# Substitutions in a minibinder against a DUF2442 protein

The target is a bacterial DUF2442 domain-containing protein, possibly one domain of a longer chain. Its site is largely helical, with strands and loops alongside, and mixes hydrophobic side chains with lysines and glutamates.

Target sequence: MAKLISVSPLGKDKIYLKYDDELEGEYSLVKLMTKLEYKELLDETMFNSVSVCPKTNDVTWSNGNLICKNALHKQLELLQMARNIGLDLNKL

Starting binder, a helical design of 87 residues: SNYSVKERIKILEEAIKEHKKRLKALKKKLSKKNRKRQLRALKRAIEILESLLEEYKKDPSESLGFLAMRAVKNIAKMFRAVAAAFN

Backbone model:
Amino acid sequence: MAKLISVSPLGKDKIYLKYDDELEGEYSLVKLMTKLEYKELLDETMFNSVSVCPKTNDVTWSNGNLICKNALHKQLELLQMARNIGLDLNKL
Amino acid sequence: SNYSVKERIKILEEAIKEHKKRLKALKKKLSKKNRKRQLRALKRAIEILESLLEEYKKDPSESLGFLAMRAVKNIAKMFRAVAAAFN
């Protein structure tokens, strides 16, 4: 499985991901942030705390919220497959 | 947020089955080489969803369940886009 090299906030509702297999891109968290478990990410200071968890390599925030790095890698792969058919899932 | 882990697994399994059925039907309409790229992308999208389901079964976190369910919706959009391109 690819290792997450970096994650950074992009605006108030997206993250930018880079993996060691050269896969990179933005991913919108708007829909995830509507869920009760992730509502604290609507706070800009909390959102901007996003980082790579040194123990698990997952995406994490200072409140302990976590998203699996492998699931996000698969989301970026899906965005790429959609672009191959002319569909930009980021704009939805 | 309205679905249990068991309900999500069932929904994901049925979605994968339905997407595979749609892919098979689209392949029967394949008569031009320029459609192979689109069909390959749909096949790969189904494989990505299968991988998400397998990870969810092993470790059913809320974020993984949510991302898998969003993938179902996004793959359905991909099928509609390809079907529209066929006519």

All structures and binding outcomes here come from computation rather than measurement. Each variant is made from the parent, the best design so far. Target residues are labelled as such; all others are the binder's.

## Ile48 to Trp and Val82 to Met

Ile48, in helix 2, rests against target Lys74, Glu77 and Leu78; Val82, in helix 3, meets target Ile85. When both substitutions are introduced, the predicted complex is far weaker. No reliable pose emerges. Tryptophan may be too bulky here, but its effect is not isolated.

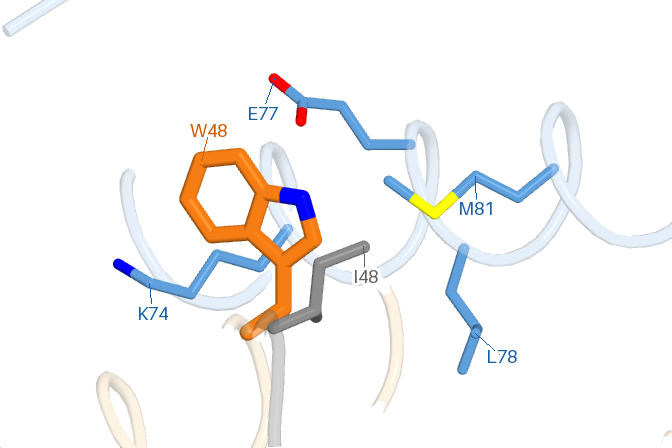
Ile48 to Trp (old side chain gray, new orange) beside target Lys74, Glu77, Leu78 and Met81 (blue). The close-ups each come from a single predicted structure, whose polar contacts are dashed; the discussion ignores those that don't recur across predictions.

## Leu67 to Val

Leu67, in helix 3, touches target Tyr27, Ala71 and Gln75. The modelled interaction between the target and this variant suffers. Valine keeps the backbone hydrogen bond to target Gln75 but loses target Tyr27, which Arg70 now contacts. Leucine's longer reach probably fills this surface better.

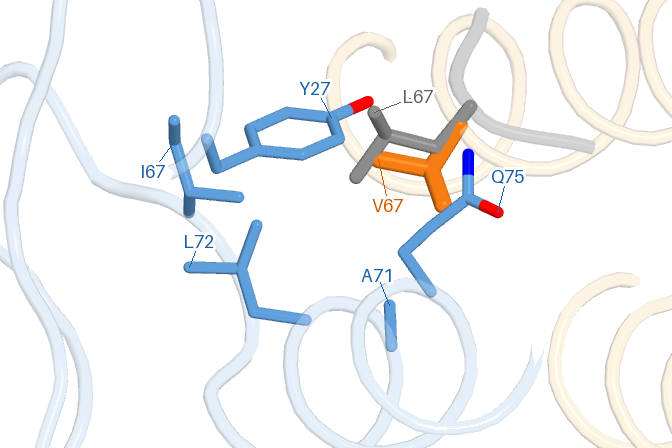
Leu67 to Val among target Tyr27, Ala71, Leu72 and Gln75.

## Leu52 to Val, Glu55 to Lys and Leu67 to Tyr

In helix 2, Leu52 touches target Ala71 and Lys74, and Glu55 forms a salt bridge with that lysine. Leu67 lies against target Tyr27. Set against the parent, the variant's predicted affinity comes out far behind, and its placement is uncertain. Charge repulsion at 55 and crowding at 67 are both plausible.

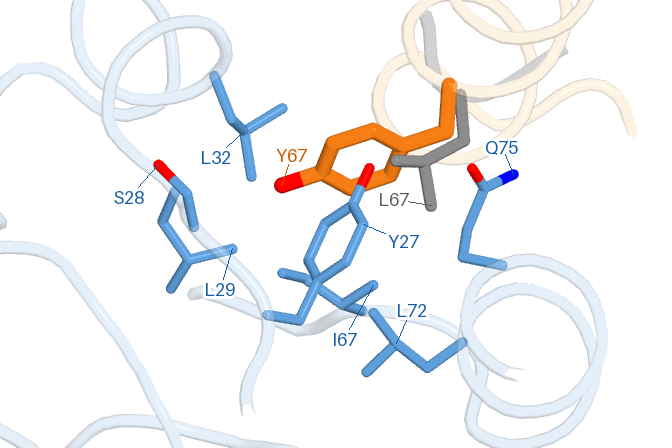
Leu67 to Tyr, overlaid on the parent's pose, near target Tyr27, Leu32, Leu72 and Gln75.

## Ala41 to Lys, Glu55 to Gln and Asn74 to His

Ala41 (helix 2) touches target Met81, Glu55 pairs with target Lys74, and Asn74 (helix 3) meets target Leu89. The model suggests that these substitutions leave affinity much lower, with no dependable pose. Lysine or histidine may fit poorly against those hydrophobic partners.

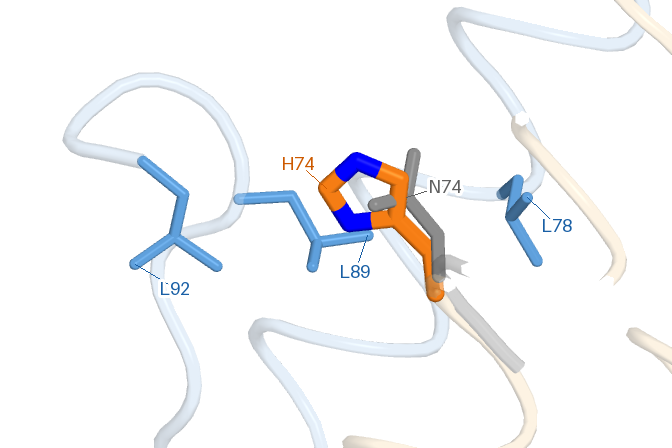
Asn74 to His, overlaid on the parent's pose, near target Leu78, Leu89 and Leu92.

## Glu62 to Val and Phe66 to Tyr

In helix 3, Glu62 sits beside the like-charged target Glu37, and Phe66 covers target Lys31, Leu32 and Lys35. With both replaced, the computed complex is far weaker. The binder cannot be placed reliably, so contacts offer no explanation.

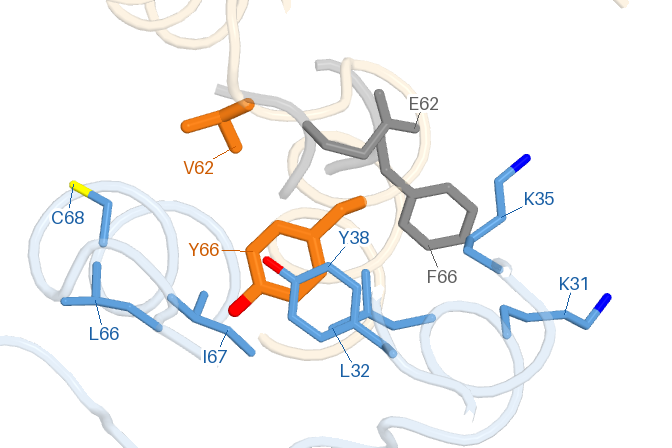
Glu62 to Val and Phe66 to Tyr, overlaid on the parent's pose, near target Lys31, Leu32, Lys35 and Tyr38.

## Lys6 to Glu and Ser63 to Ala

Lys6 (helix 1) has no lasting target contact, while Ser63 (helix 3) nestles against target Tyr38 and Ile67. The predicted interaction is essentially unaffected, and the parent stays. Alanine keeps both contacts, suggesting that the serine hydroxyl is dispensable.

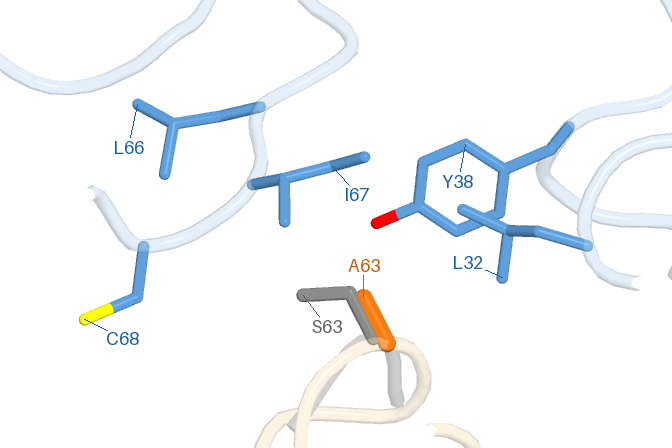
Ser63 to Ala beside target Leu32, Tyr38 and Ile67.

## Arg37 to Asn and Ala41 to Val

In helix 2, Arg37 grazes target Asn84 and Ala41 touches target Met81. The variant's expected affinity comes out about even, and neither substitution is kept. Asn37 remains peripheral. Val41 adds contact with target Ile85 while Val82 loses it, perhaps an even trade.

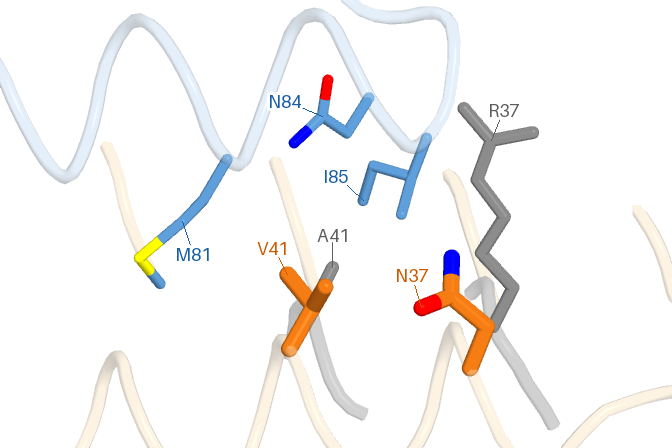
Ala41 to Val and Arg37 to Asn beside target Met81, Asn84 and Ile85.

## Glu62 to Pro

Glu62 lies against target Glu37, bringing negative charges together. The model suggests that proline leaves affinity higher than before, and this variant becomes the parent. Pro62 makes no persistent contact, and Arg8 and Arg70 no longer sit close to the charges of target lysines. Reduced repulsion may explain the gain.

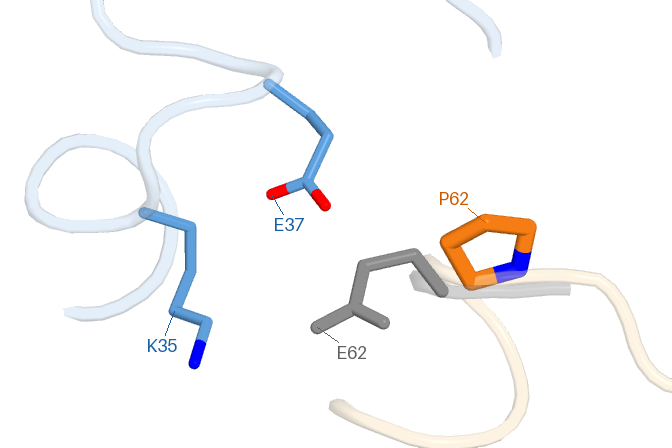
Glu62 to Pro near target Lys35 and Glu37.

## Arg22 to Leu, Pro62 to Glu and Phe66 to Val

Neither Arg22 (helix 1) nor Pro62 steadily touches the target; Phe66 covers target Lys31, Leu32 and Lys35. When all three change, the predicted complex is tighter, and the set is carried forward.

Leu22 stays off the interface, and Val66 keeps the ring's partners. The restored Glu62 now leans on target Lys35 instead of target Glu37, and Ser63 gains target Leu32 and Tyr38. A smaller residue at 66 may let the helix settle into a position that suits glutamate, though no substitution is isolated.

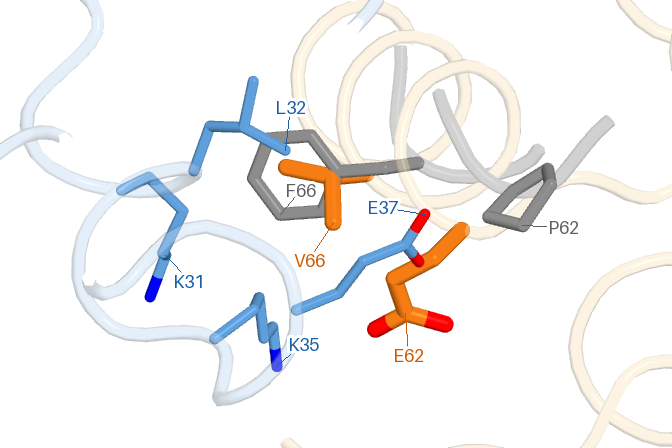
Phe66 to Val and Pro62 to Glu beside target Lys31, Leu32, Lys35 and Glu37.

## Leu64 to Glu and Arg70 to Glu

In helix 3, Leu64 brushes target Ala71, while Arg70 hydrogen-bonds to target Tyr27 and the backbone of target Ser28. The modelled interaction benefits, making this variant the parent. Glu64 stays at the fringe, and Glu70 trades the hydrogen bonds for contact with target Lys31. Negative charge plausibly suits this lysine-rich patch, although either substitution could contribute.

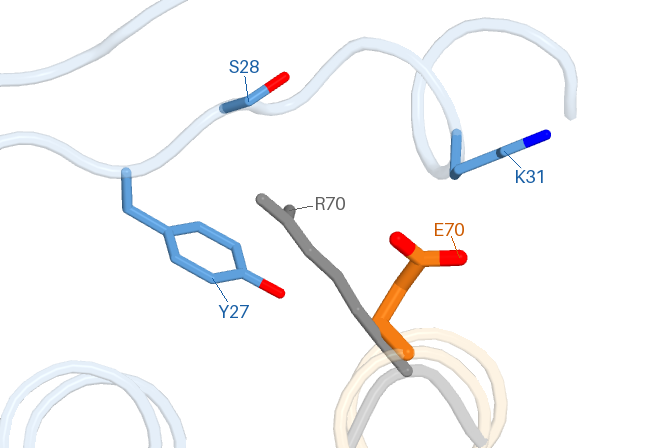
Arg70 to Glu beside target Tyr27, Ser28 and Lys31.

## Glu62 to Asp and Glu64 to Ala

Glu62 rests on target Lys35, and Glu64 skims target Cys68 and Ala71. Against the parent, this variant's computed affinity comes out behind. Asp62 loses the lysine and lies near target Glu37, while Ala64 has no stable contact. The shorter acid may bring back repulsion, and losing Glu64 may also matter.

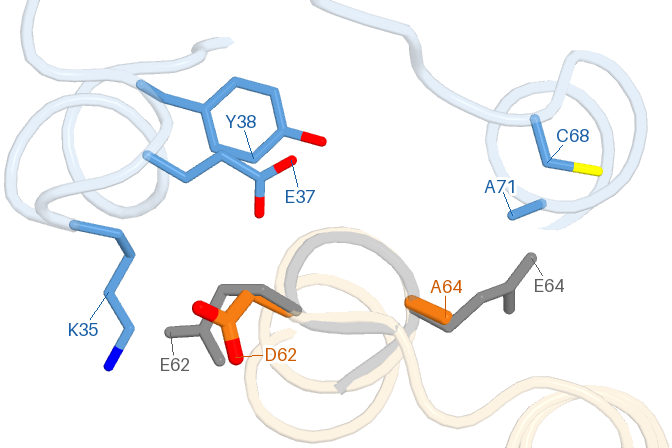
Glu62 to Asp and Glu64 to Ala near target Lys35, Glu37, Cys68 and Ala71.

## Leu67 to Glu, Glu70 to Ile and Ala71 to Val

Leu67 contacts target Tyr27, Ala71, Leu72 and Gln75. Glu70 meets target Lys31, and the binder's Ala71 grazes target Gln75 and Leu78. The model suggests that these substitutions lower affinity.

Glu67 hydrogen-bonds to target Tyr27 and Gln75 but loses target Ala71 and Leu72. Ile70 still touches target Lys31, and Val71 meets target Gln75. The new polar bonds may not repay the lost hydrophobic packing and the lost charge at 70.

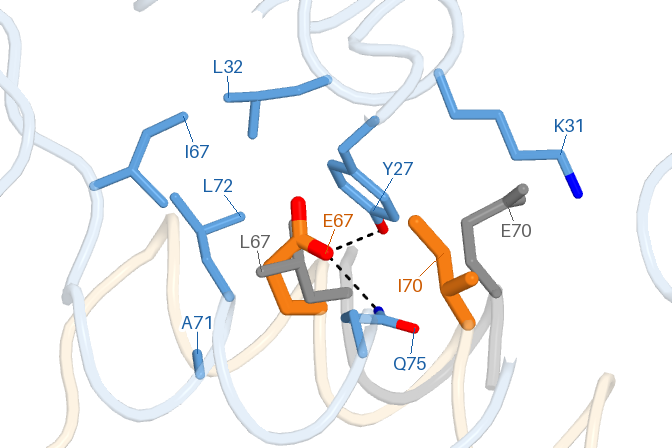
Leu67 to Glu and Glu70 to Ile among target Tyr27, Lys31, Leu72 and Gln75.

## Glu55 to Gln

In this parent, Glu55 only brushes target Lys74. When glutamine is introduced, the predicted complex is about as tight, and the parent stays. Gln55 has no regular partner, and Ser51 loses its hydrogen bond to that lysine. Neither interaction seems decisive here.

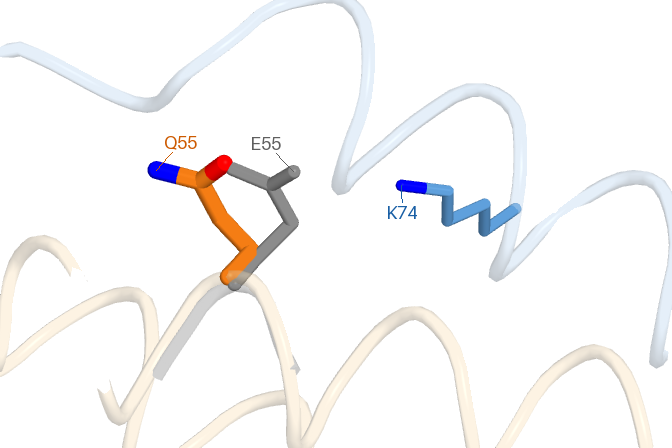
Glu55 to Gln near target Lys74.

## Arg37 to Tyr, Arg44 to Gln and Ile48 to Leu

Along helix 2, Arg37 touches target Asn84, Arg44 forms a salt bridge with target Glu77, and Ile48 lies on target Lys74, Glu77 and Leu78. The computed interaction is largely unaffected, so nothing is carried forward. Tyr37 makes only glancing contact and Gln44 loses the bridge, but Leu48 adds target Met81, possibly compensating.

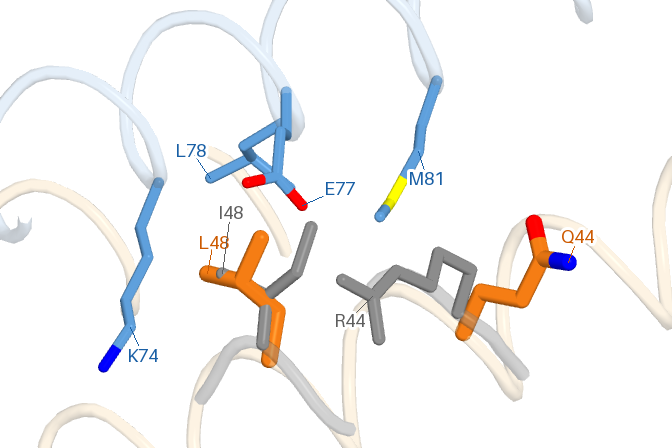
Ile48 to Leu and Arg44 to Gln beside target Lys74, Glu77, Leu78 and Met81.

## Val66 to Met

Val66 sits against target Lys31, Leu32 and Lys35. The variant's predicted affinity comes out behind the parent's. Met66 loses target Lys31, Glu62 loses target Lys35, and Ser63 loses target Leu32. The longer side chain probably unsettles its neighbours, outweighing a new salt bridge between Glu70 and target Lys31.

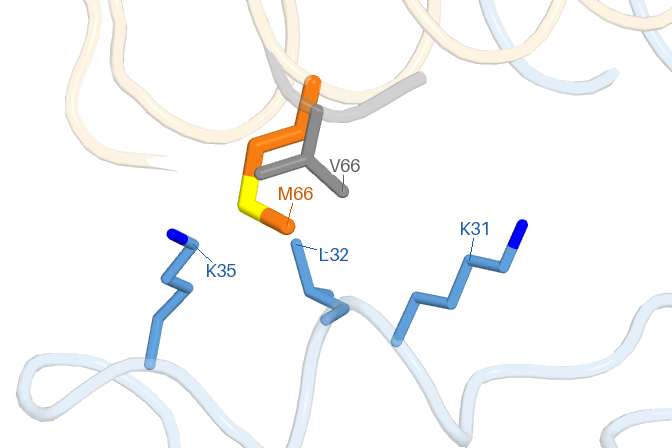
Val66 to Met beside target Lys31, Leu32 and Lys35.

## Ser51 to Gln, Glu62 to Gln and Glu70 to Ile

Ser51 (helix 2) hydrogen-bonds to target Lys74; Glu62 and Glu70 touch target Lys35 and Lys31, respectively. The model suggests that these substitutions leave affinity lower than before. Gln51 keeps contact without the bond, Gln62 shifts to target Glu37, and Ile70 stays on target Lys31. Removing acids beside lysines is a likely cost, though not isolated.

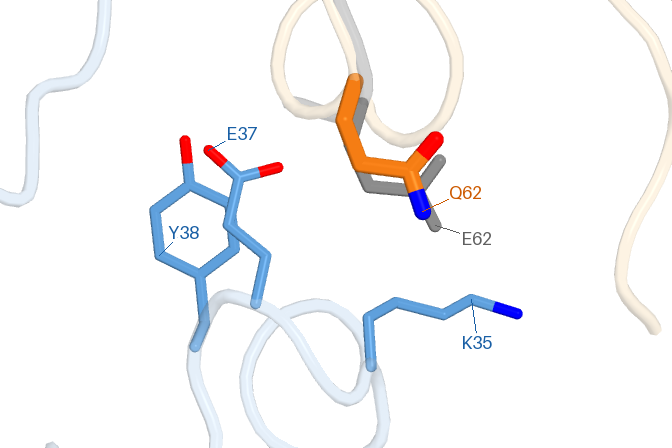
Glu62 to Gln near target Lys35, Glu37 and Tyr38.

## Ser51 to Asp and Ala71 to Glu

Ser51 bonds to target Lys74, and the binder's Ala71 lightly touches target Gln75 and Leu78. When both acids are introduced, the modelled complex is far weaker and has no trustworthy pose. Burying a charge near target Leu78 could be responsible, but Asp51 cannot be excluded.

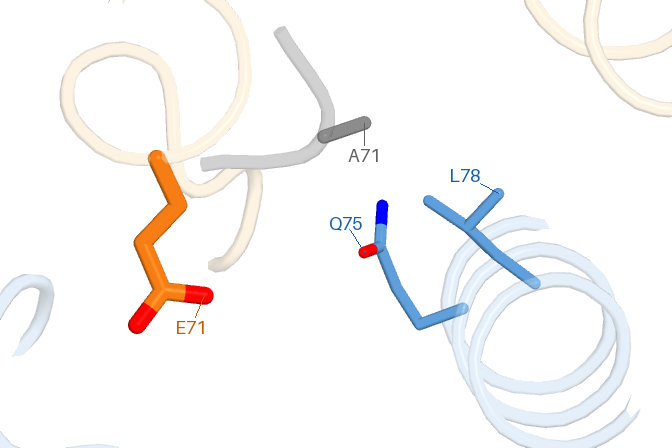
Ala71 to Glu, overlaid on the parent's pose, near target Gln75 and Leu78.

## The final design

The best design carries Arg22 to Leu, Leu64 to Glu, Phe66 to Val and Arg70 to Glu, with position 62 back at its original glutamate. It is predicted to bind far better than the start, through a confidently modelled interface.

Final sequence: SNYSVKERIKILEEAIKEHKKLLKALKKKLSKKNRKRQLRALKRAIEILESLLEEYKKDPSESEGVLAMEAVKNIAKMFRAVAAAFN

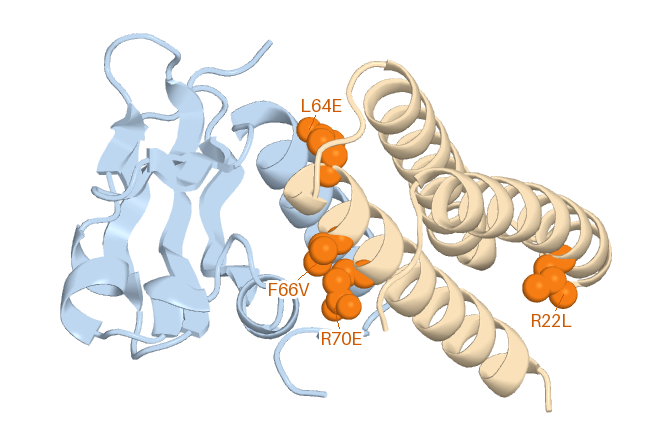
The final complex, with the target pale blue, the binder pale orange and side chains that differ from the start as orange spheres.

## What this target wants from a binder

The predictions favor a hydrophobic face across helices 2 and 3. Ala41, Ile48, Ile75 and Met78 together cover target Leu78, Met81 and Ile85, although positions 75 and 78 are untested. At 67, leucine is preferred to valine, probably because it reaches target Tyr27.

Around target Lys31, Leu32 and Lys35, they favor a small residue at 63, a compact valine at 66, and glutamates at 62 and 70, provided Glu62 meets the lysine and avoids target Glu37. The evidence for Glu70, like that for peripheral Glu64, comes from combined substitutions. The polar contacts of Arg44, Ser51 and Glu55 appear more negotiable.

The predictions argue against methionine at 66 and, less certainly because the substitutions come in groups, against large aromatics at 48 or 67 and charges at 41, 67 or 71. Extra hydrogen bonds or salt bridges do not appear worth a loss of close packing.